The target is a SET domain-containing protein-lysine N-methyltransferase.

Target sequence: MTVYIDAAPGKGRGMFAAKDFKEGEVIEVCPVIPVPKDQWEIMDTTVLSHYLFEWGENEDEVAVCLGYGSIYNHSHEPNAEFDTDIPAQTIVFTAIRNIKKGEEICTDYQWEVDDPSTPEWFKNGHKKNEGKEEEKKE

Starting minibinder sequence: GPPPFDAKRASVEMLEVLERLKNFVNDEELKLVEDLQKRAEALYNAETMTNIEKRLVWLKIKRDLQKVFAKVEASR

Backbone model:
């Protein structure tokens, strides 16, 4: 057993490390069930719509993630990431830093505009010429 | 579990970011930002789209925004 479900305070249940994971180590390979577009309206009426993952070569489809893939919670400081493997019809969860046994495993759902990938020059909220501030220190 | 996707809130946040980004871009990049704004406004006003469709549209806008960030960074 490499992961387990337990209570995650304030989040219901979550996924936890049953052993140490090293950065880059695969946590879980989850098969998926793609959801045809003609079923999306009905899917929106169900709780499953909250657990769907982006899918497809153009990221314009959705899929239900099997295994434990739909149970991992979101964090703004994730210790895991997931990637699609379209030919294999899987989503692969991978550690992005060392994870100790007993730690909750979290991913970033990427539902916010401003995230860690936003450039620092833009996060500071200055005009383009304000980025010259560092150059002026010369 | 994840909360439901809130398309109107997400669209408003995207529009605010795009308006501020206009202060950082050249004329070519401005056209890209204005295209993203039109798409985000259409998403905000969408009445016939499923929430799944809205989420996918918003994520595409976000990915394209990341490309604009990279383009502006390369111009610096």
């Amino acid at each position: 057993m490499t992961v387990y479900i337990d209570a995650a305070p304030g989040k219901g249940r979550g996924m936890f490390a049953a052993k140490d994971f090293k950065e880059g180590e695969v946590i879980e390979v989850c098969p998926v069930i793609p959801v045809p577009k003609d079923q999306w309206e009905i899917m929106d009426t169900t709780v499953l719509s909250h657990y769907l993952f982006e899918w497809g070569e153009n990221e314009d489809e959705v899929a239900v993630c099997l295994g434990y893939g739909s149970i991992y919670n979101h964090s703004h400081e994730p210790n895991a990431e997931f990637d699609t493997d379209i030919p294999a019809q899987t989503i692969v969860f991978t550690a992005i830093r060392n994870i100790k046994k007993g730690e909750e495993i979290c991913t970033d759902y990427q539902w916010e505009v401003d995230d860690p990938s936003t450039p620092e020059w833009f996060k500071n909220g200055h005009k383009k010429n304000e980025g010259k501030e560092e150059e002026k220190k010369e | 579990g994840p909360p439901p996707f809130d398309a109107k809130r997400a669209s408003v946040e995207m529009l605010e970011v795009l308006e501020r980004l206009k202060n950082f871009v050249n004329d070519e990049e401005l056209k890209l930002v204005e295209d993203l704004q039109k798409r985000a406004e259409a998403l905000y006003n969408a009445e016939t789209m499923t929430n799944i469709e809205k989420r996918l549209v918003w994520l595409k806008i976000k990915r394209d925004l990341q490309k604009v960030f990279a383009k502006v960074e390369a111009s610096r």

All structures and effects on binding described here are computational predictions, not measurements.

The first mutant, F24Y+I52S+K62N, is expected to hurt binding relative to the starting design. In binder helix 3, I52 lies against target W40, M43, D44, L52 and V62, whereas the small, polar serine reaches only W40 and V62. N62, in the same helix, loses lysine's salt bridge to target D115 and its hydrogen bonds to the Q110 and E112 backbone. Y24 in helix 1 still meets target W121 and F122, so the helix 3 losses are the likelier cause. The starting design remains the current lead.

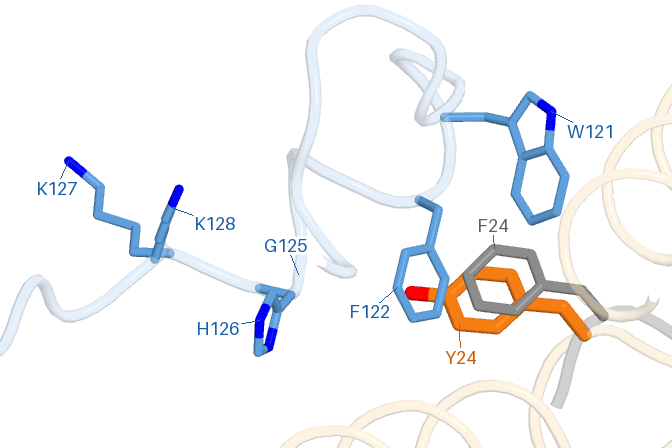
F24Y beside target W121, F122 and H126, with the old side chain in gray, the new one in orange and target residues in blue. Throughout, dashed lines are the polar contacts of just the one model drawn; the text follows the consensus of the predictions, so the two can differ.

P3N+F69Y is expected to help. In the binder's N-terminal loop, P3 touches only target W111. Asparagine keeps that contact, hydrogen-bonds to W111 and reaches H74, while its backbone, now carrying the NH that proline lacks, bonds with target H50. Binder G1 also gains backbone bonds to target S70, I71 and Y72. Y69 in helix 3 has the same neighbors as phenylalanine, which suggests that the gain comes from the loop. This mutant becomes the current lead.

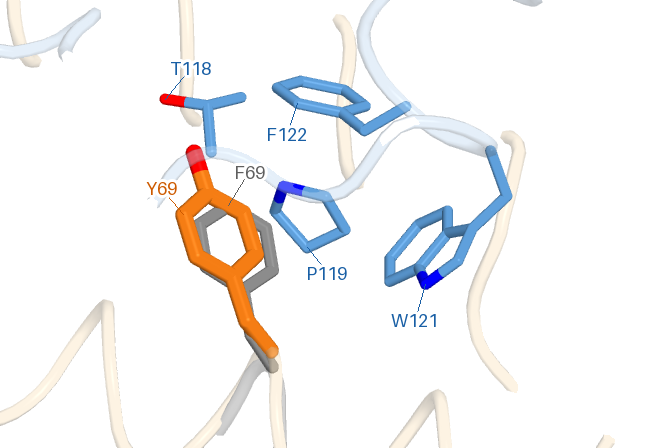
F69Y beside target T118, P119, W121 and F122.

R63K+Q66K, both in helix 3, is expected to make little difference. K63 keeps arginine's salt bridge to target E59 and adds one to E54, while K66 trades a hydrogen bond to target S117 for a salt bridge to D115. The extra charge pairs bring no evident gain, perhaps because water competes for them, and neither mutation is kept.

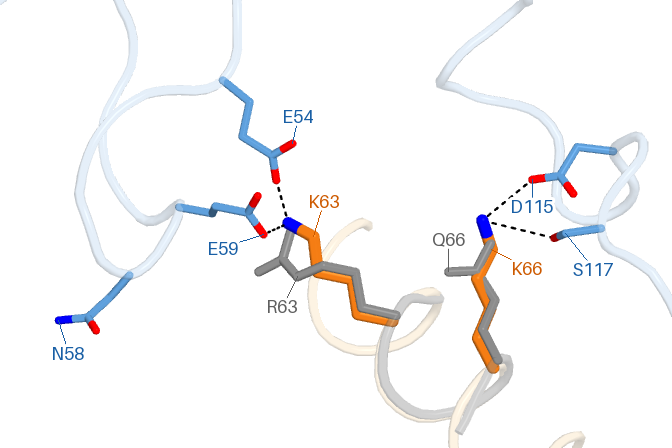
R63K and Q66K near target E54, E59, D115 and S117.

With E53N+R55I, again in helix 3, the change is expected to hurt. Neutral N53 stays against target W40 but loses the salt bridge to K37. R55 hydrogen-bonds to the backbone of target S49 and L52 and pairs with E54, whereas isoleucine retains only the W111 contact. Binder N3 also loses its hold on target H50 and W111, so the cost may extend beyond the mutated sites. The current lead stands.

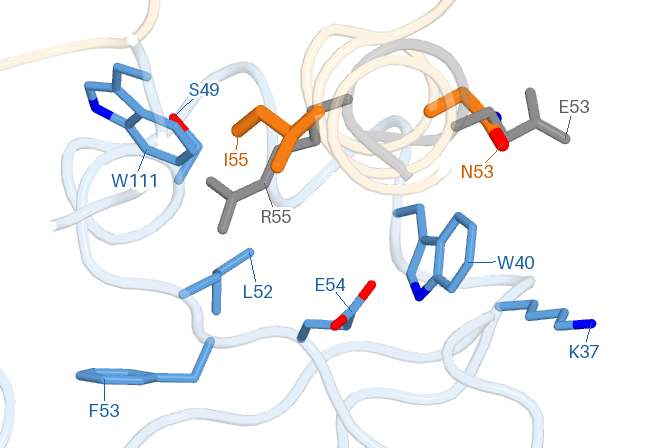
R55I and E53N near target K37, W40, S49, L52, E54 and W111.

G1N+N3P+Y69F, which restores two starting residues and alters the first, is expected to hurt and is dropped. N1 bonds with target K11, Y51 and N73 in place of S70, I71 and Y72, and P3 gives up the hydrogen bonds to target H50 and W111. F69 keeps the contacts of tyrosine, again pointing to the N-terminal loop.

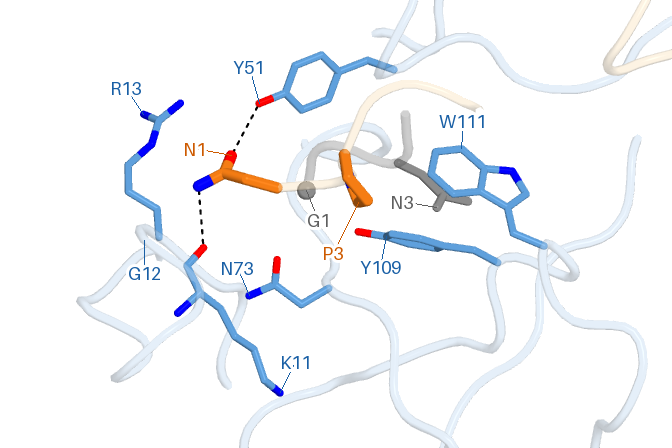
G1N and N3P near target K11, Y51, N73 and W111.

For E53L+L56I in helix 3, binding is expected to stay about the same, and the current lead is retained. L53 loses the salt bridge to target K37 but still rests on W40, so that charge pair appears dispensable. I56 no longer reaches target V62, yet remains a hydrophobic partner for W40 and stays beside D60 and E61.

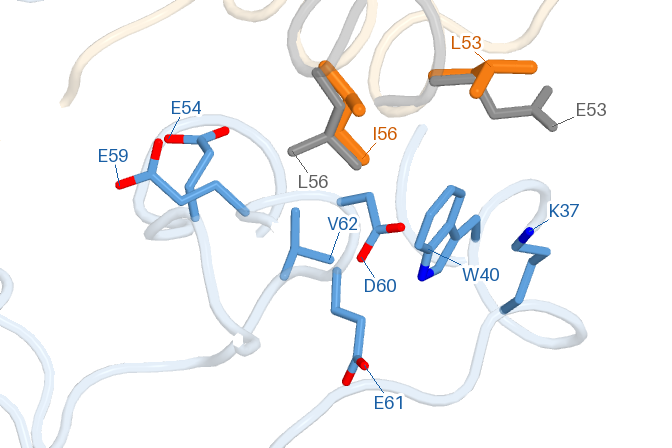
L56I and E53L near target K37, W40, D60, E61 and V62.

L56N+W58R+Y69W, all in helix 3, is expected to hurt greatly. Polar N56 only grazes target W40 and D60, where leucine fits closely. R58 likewise makes scant contact with target W111, E112 and V113, which tryptophan covers with its broad ring. W69 keeps the partners of tyrosine, so the loss of nonpolar surface at 56 and 58 is the probable cause. None is adopted.

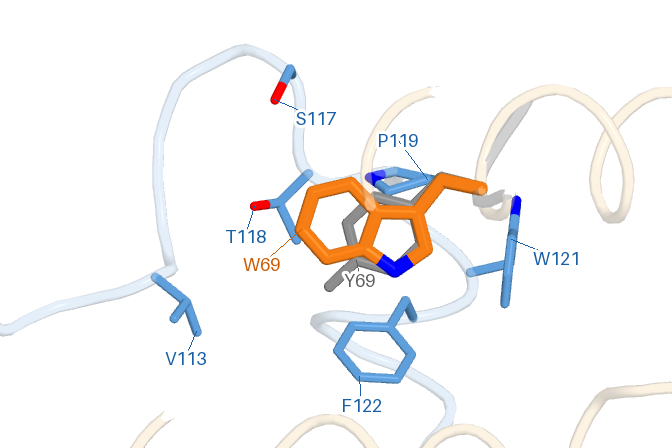
Y69W near target T118, P119, W121 and F122, with the old binder laid onto the new pose.

The mutant G1M+V17S+R55I is expected to hurt and is set aside. M1 turns to target K11 and Y51, abandoning glycine's backbone bonds. In helix 1, serine largely loses the hydrophobic contact that V17 makes with target V113 and F122. I55 again touches only target W111, and binder N3 again lets go of target H50 and W111, a loss shared by both R55I mutants.

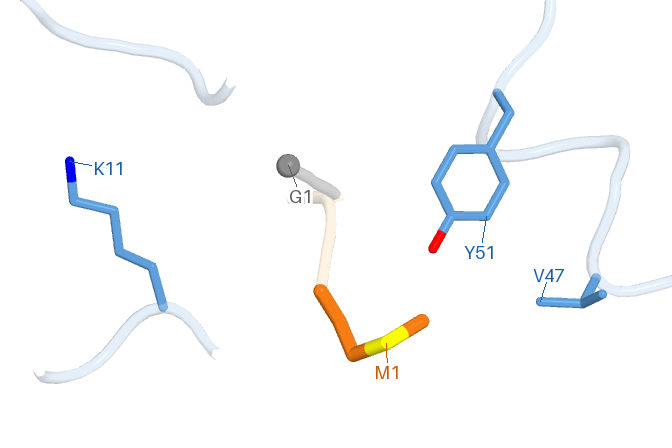
G1M near target K11, V47 and Y51, with the old binder laid onto the new pose.

Combining N3D+N23M+R76H is expected to hurt, leaving the current lead in place. D3 hydrogen-bonds to target H74 but no longer to H50 or W111, and binder G1 loses its bonds to target S70 and Y72. At the C-terminus, H76 fails to maintain arginine's contact with target W121. Position 23 in helix 1 hardly engages the target with either side chain, so the changes at the two ends probably matter more.

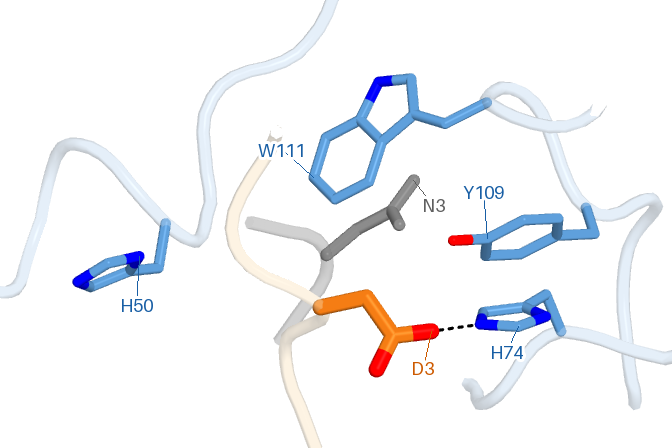
N3D beside target H50, H74, Y109 and W111.

N3F+R76W is expected to have little effect and is not kept. F3 preserves the backbone bond with target H50 and lies against Y109 and W111, suggesting that aromatic contact can stand in for asparagine's hydrogen bond to W111. W76, like arginine, rests against target W121.

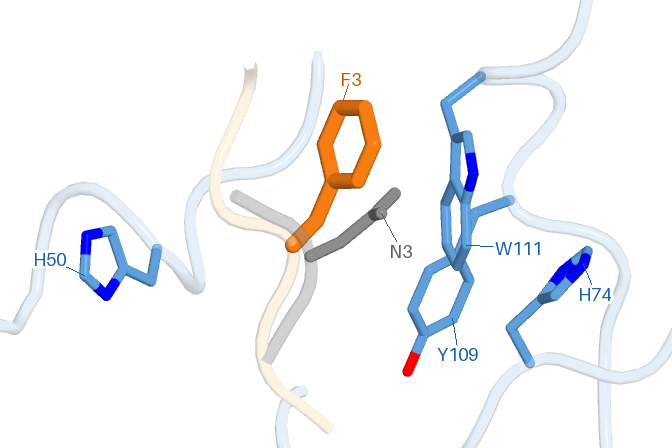
N3F beside target H50, H74, Y109 and W111.

R55M+R63K+V72F, all in helix 3, is expected to help. M55 gives up arginine's polar bonds and touches only target W111, as isoleucine does, but here binder N3 stays anchored. The flexible, unbranched methionine may fit this site more easily. K63 again pairs with target E54 and E59, and F72 offers target W121 a larger, aromatic surface than valine. Binder E13 also gains contact with target V113, and binder E73 with W121. No mutation can be credited alone, and all three enter the current lead.

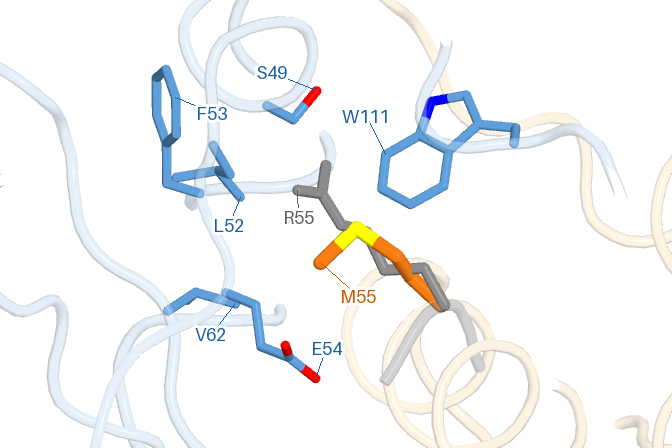
R55M near target S49, L52, E54 and W111.

Next, V17A+Y69F is expected to leave binding essentially unchanged and is not adopted. Unlike serine, the nonpolar alanine in helix 1 maintains contact with target V113 and F122. F69 keeps target T118, P119 and F122 and adds W121, so the tyrosine hydroxyl seems unnecessary.

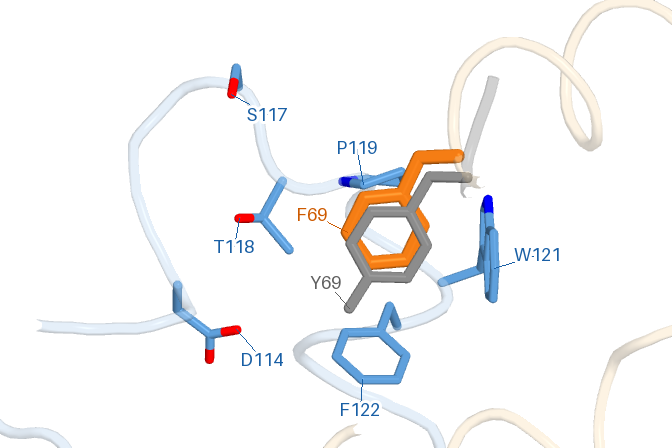
Y69F beside target T118, P119, W121 and F122.

G1Q+N3P+P4E, confined to the N-terminal loop, is expected to hurt. Q1 bonds to target N73 instead of S70, I71 and Y72. P3 touches target H74, Y109 and W111 but loses the backbone bond with H50, and neither it nor E4 retains a backbone bond to W111. Side-chain contact apparently does not replace this main-chain anchoring, and the mutant is dropped.

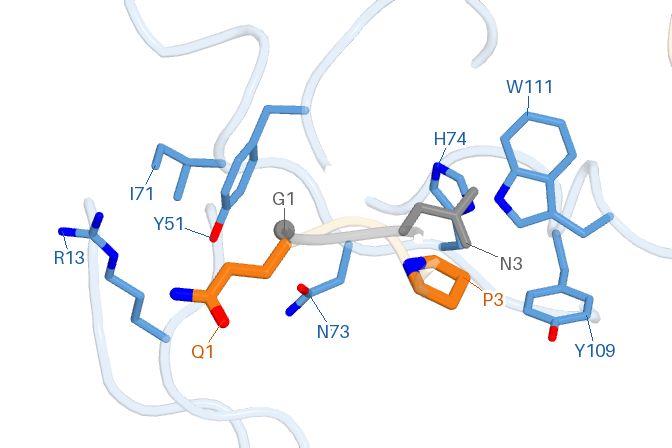
G1Q and N3P near target I71, N73, H74, Y109 and W111.

F5V+T50V+L59I is expected to hurt substantially and is discarded. V5 in the N-terminal loop still meets target W111, though with a smaller side chain, and I59 in helix 3 keeps target E54 but loses W111. V50, in the loop before helix 3, adds target W40 to its E41 contact. Binder N3 and P4 also lose contacts. Poorer coverage of target W111 is a plausible cause, although these changes do not fully explain so large an effect.

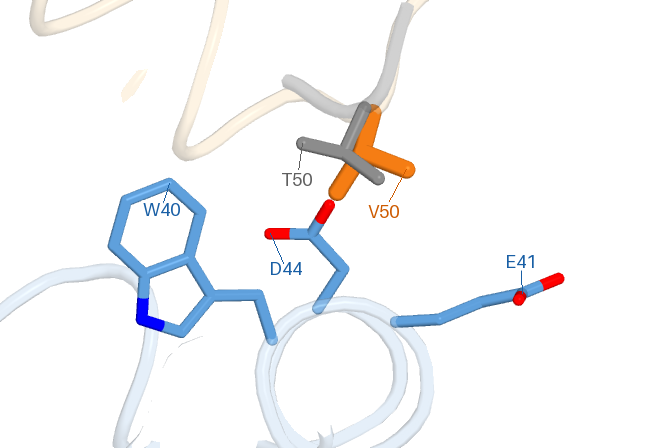
T50V near target W40, E41 and D44.

For N3P+W58Y+K63R, the mutations are together expected to hurt, and the current lead holds. Proline again removes the backbone bond with target H50, and binder G1 detaches from target S70, I71 and Y72. In helix 3, Y58 hydrogen-bonds to the target W111 backbone but no longer covers E112 and V113. R63 retains lysine's salt bridges, making it the least likely contributor.

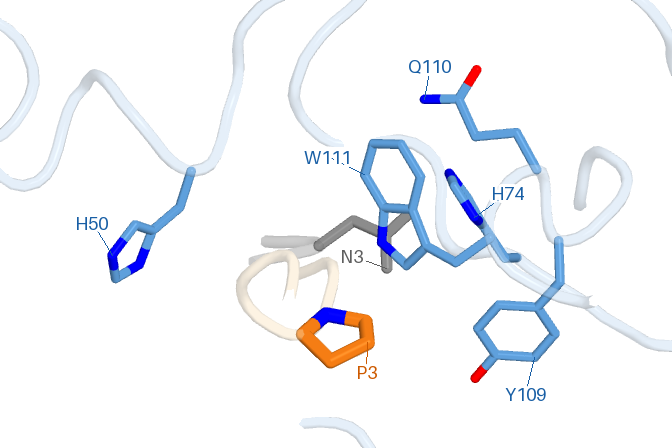
N3P beside target H50, H74, Y109 and W111.

F5Y+K63E is expected to hurt and is not carried forward. Y5 touches target W111 as phenylalanine does, although neighboring binder N3 and P4 lose some contacts. E63 removes the salt bridges to target E54 and E59 and places a negative charge next to E59. Repulsion at this acidic patch is the simplest explanation.

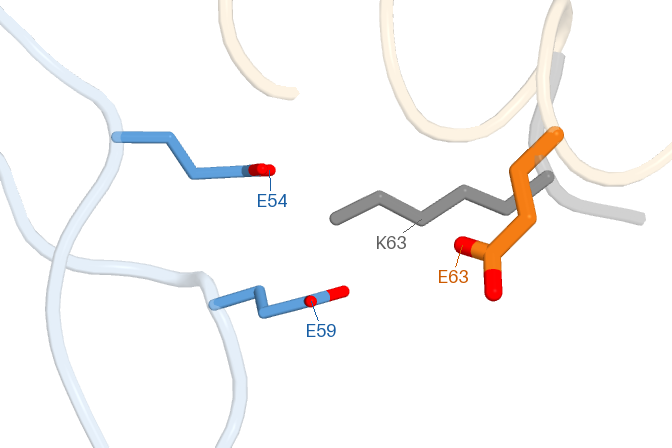
K63E near target E54 and E59.

N3R+F24Y is expected to be roughly neutral and is not kept. R3 preserves the loop's backbone bonds to target H50 and W111 and additionally reaches F53. Y24 in helix 1 keeps target W121, F122 and G125 and gains a hydrogen bond to the H126 backbone, without evident benefit. This tolerance fits the inference that the first mutant suffers mainly from I52S and K62N.

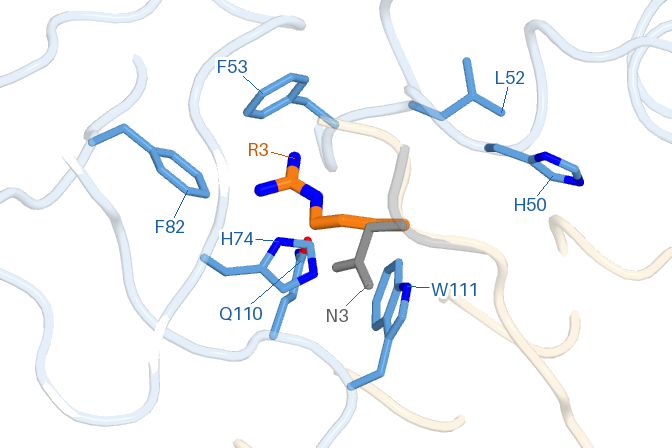
N3R near target H50, F53, H74 and W111.

The best design overall carries P3N+R55M+R63K+F69Y+V72F and is predicted to bind far better than the starting design, with a confidently modelled interface.

Final sequence: GPNPFDAKRASVEMLEVLERLKNFVNDEELKLVEDLQKRAEALYNAETMTNIEKMLVWLKIKKDLQKVYAKFEASR

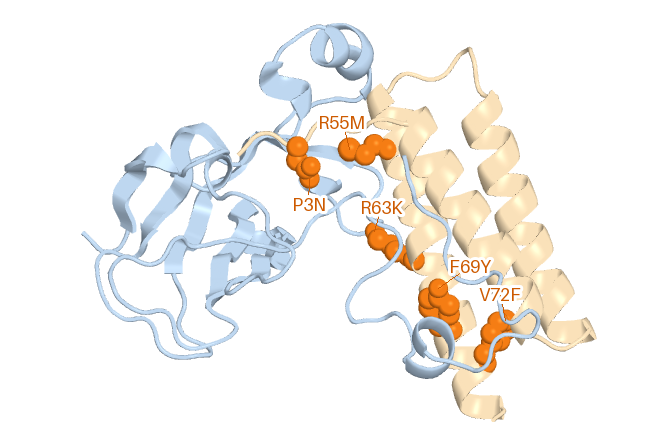
The final complex, with the target in pale blue, the binder in pale orange and side chains that differ from the start as orange spheres.

The predictions favor a binder whose N-terminal loop attaches through its backbone, with glycine at position 1 bonding to target S70, I71 and Y72, and position 3 bonding to target H50. Asparagine, phenylalanine and arginine all preserve the H50 bond, whereas proline and aspartate do not. They also favor nonpolar cover for the target's exposed aromatic residues: binder I52 and leucine or isoleucine at 56 against target W40, and binder F5, M55, W58 and L59 around target W111. Aromatic side chains at binder 24, 69 and 72 suit the target surface from T118 to F122, with a small nonpolar residue at 17 beside target V113 and F122. Positive charge suits binder 63, facing target E54 and E59, and probably 62, facing target D115, while the charge at binder 53 appears optional.

Because every mutant combines mutations, these preferences are inferences. The changes to avoid are those seen only in mutants predicted to bind less well: replacing G1, proline or aspartate at 3, isoleucine at 55, polar residues at 17, 52 or 56, loss of W58, glutamate at 63, and the pairing of F5V with L59I.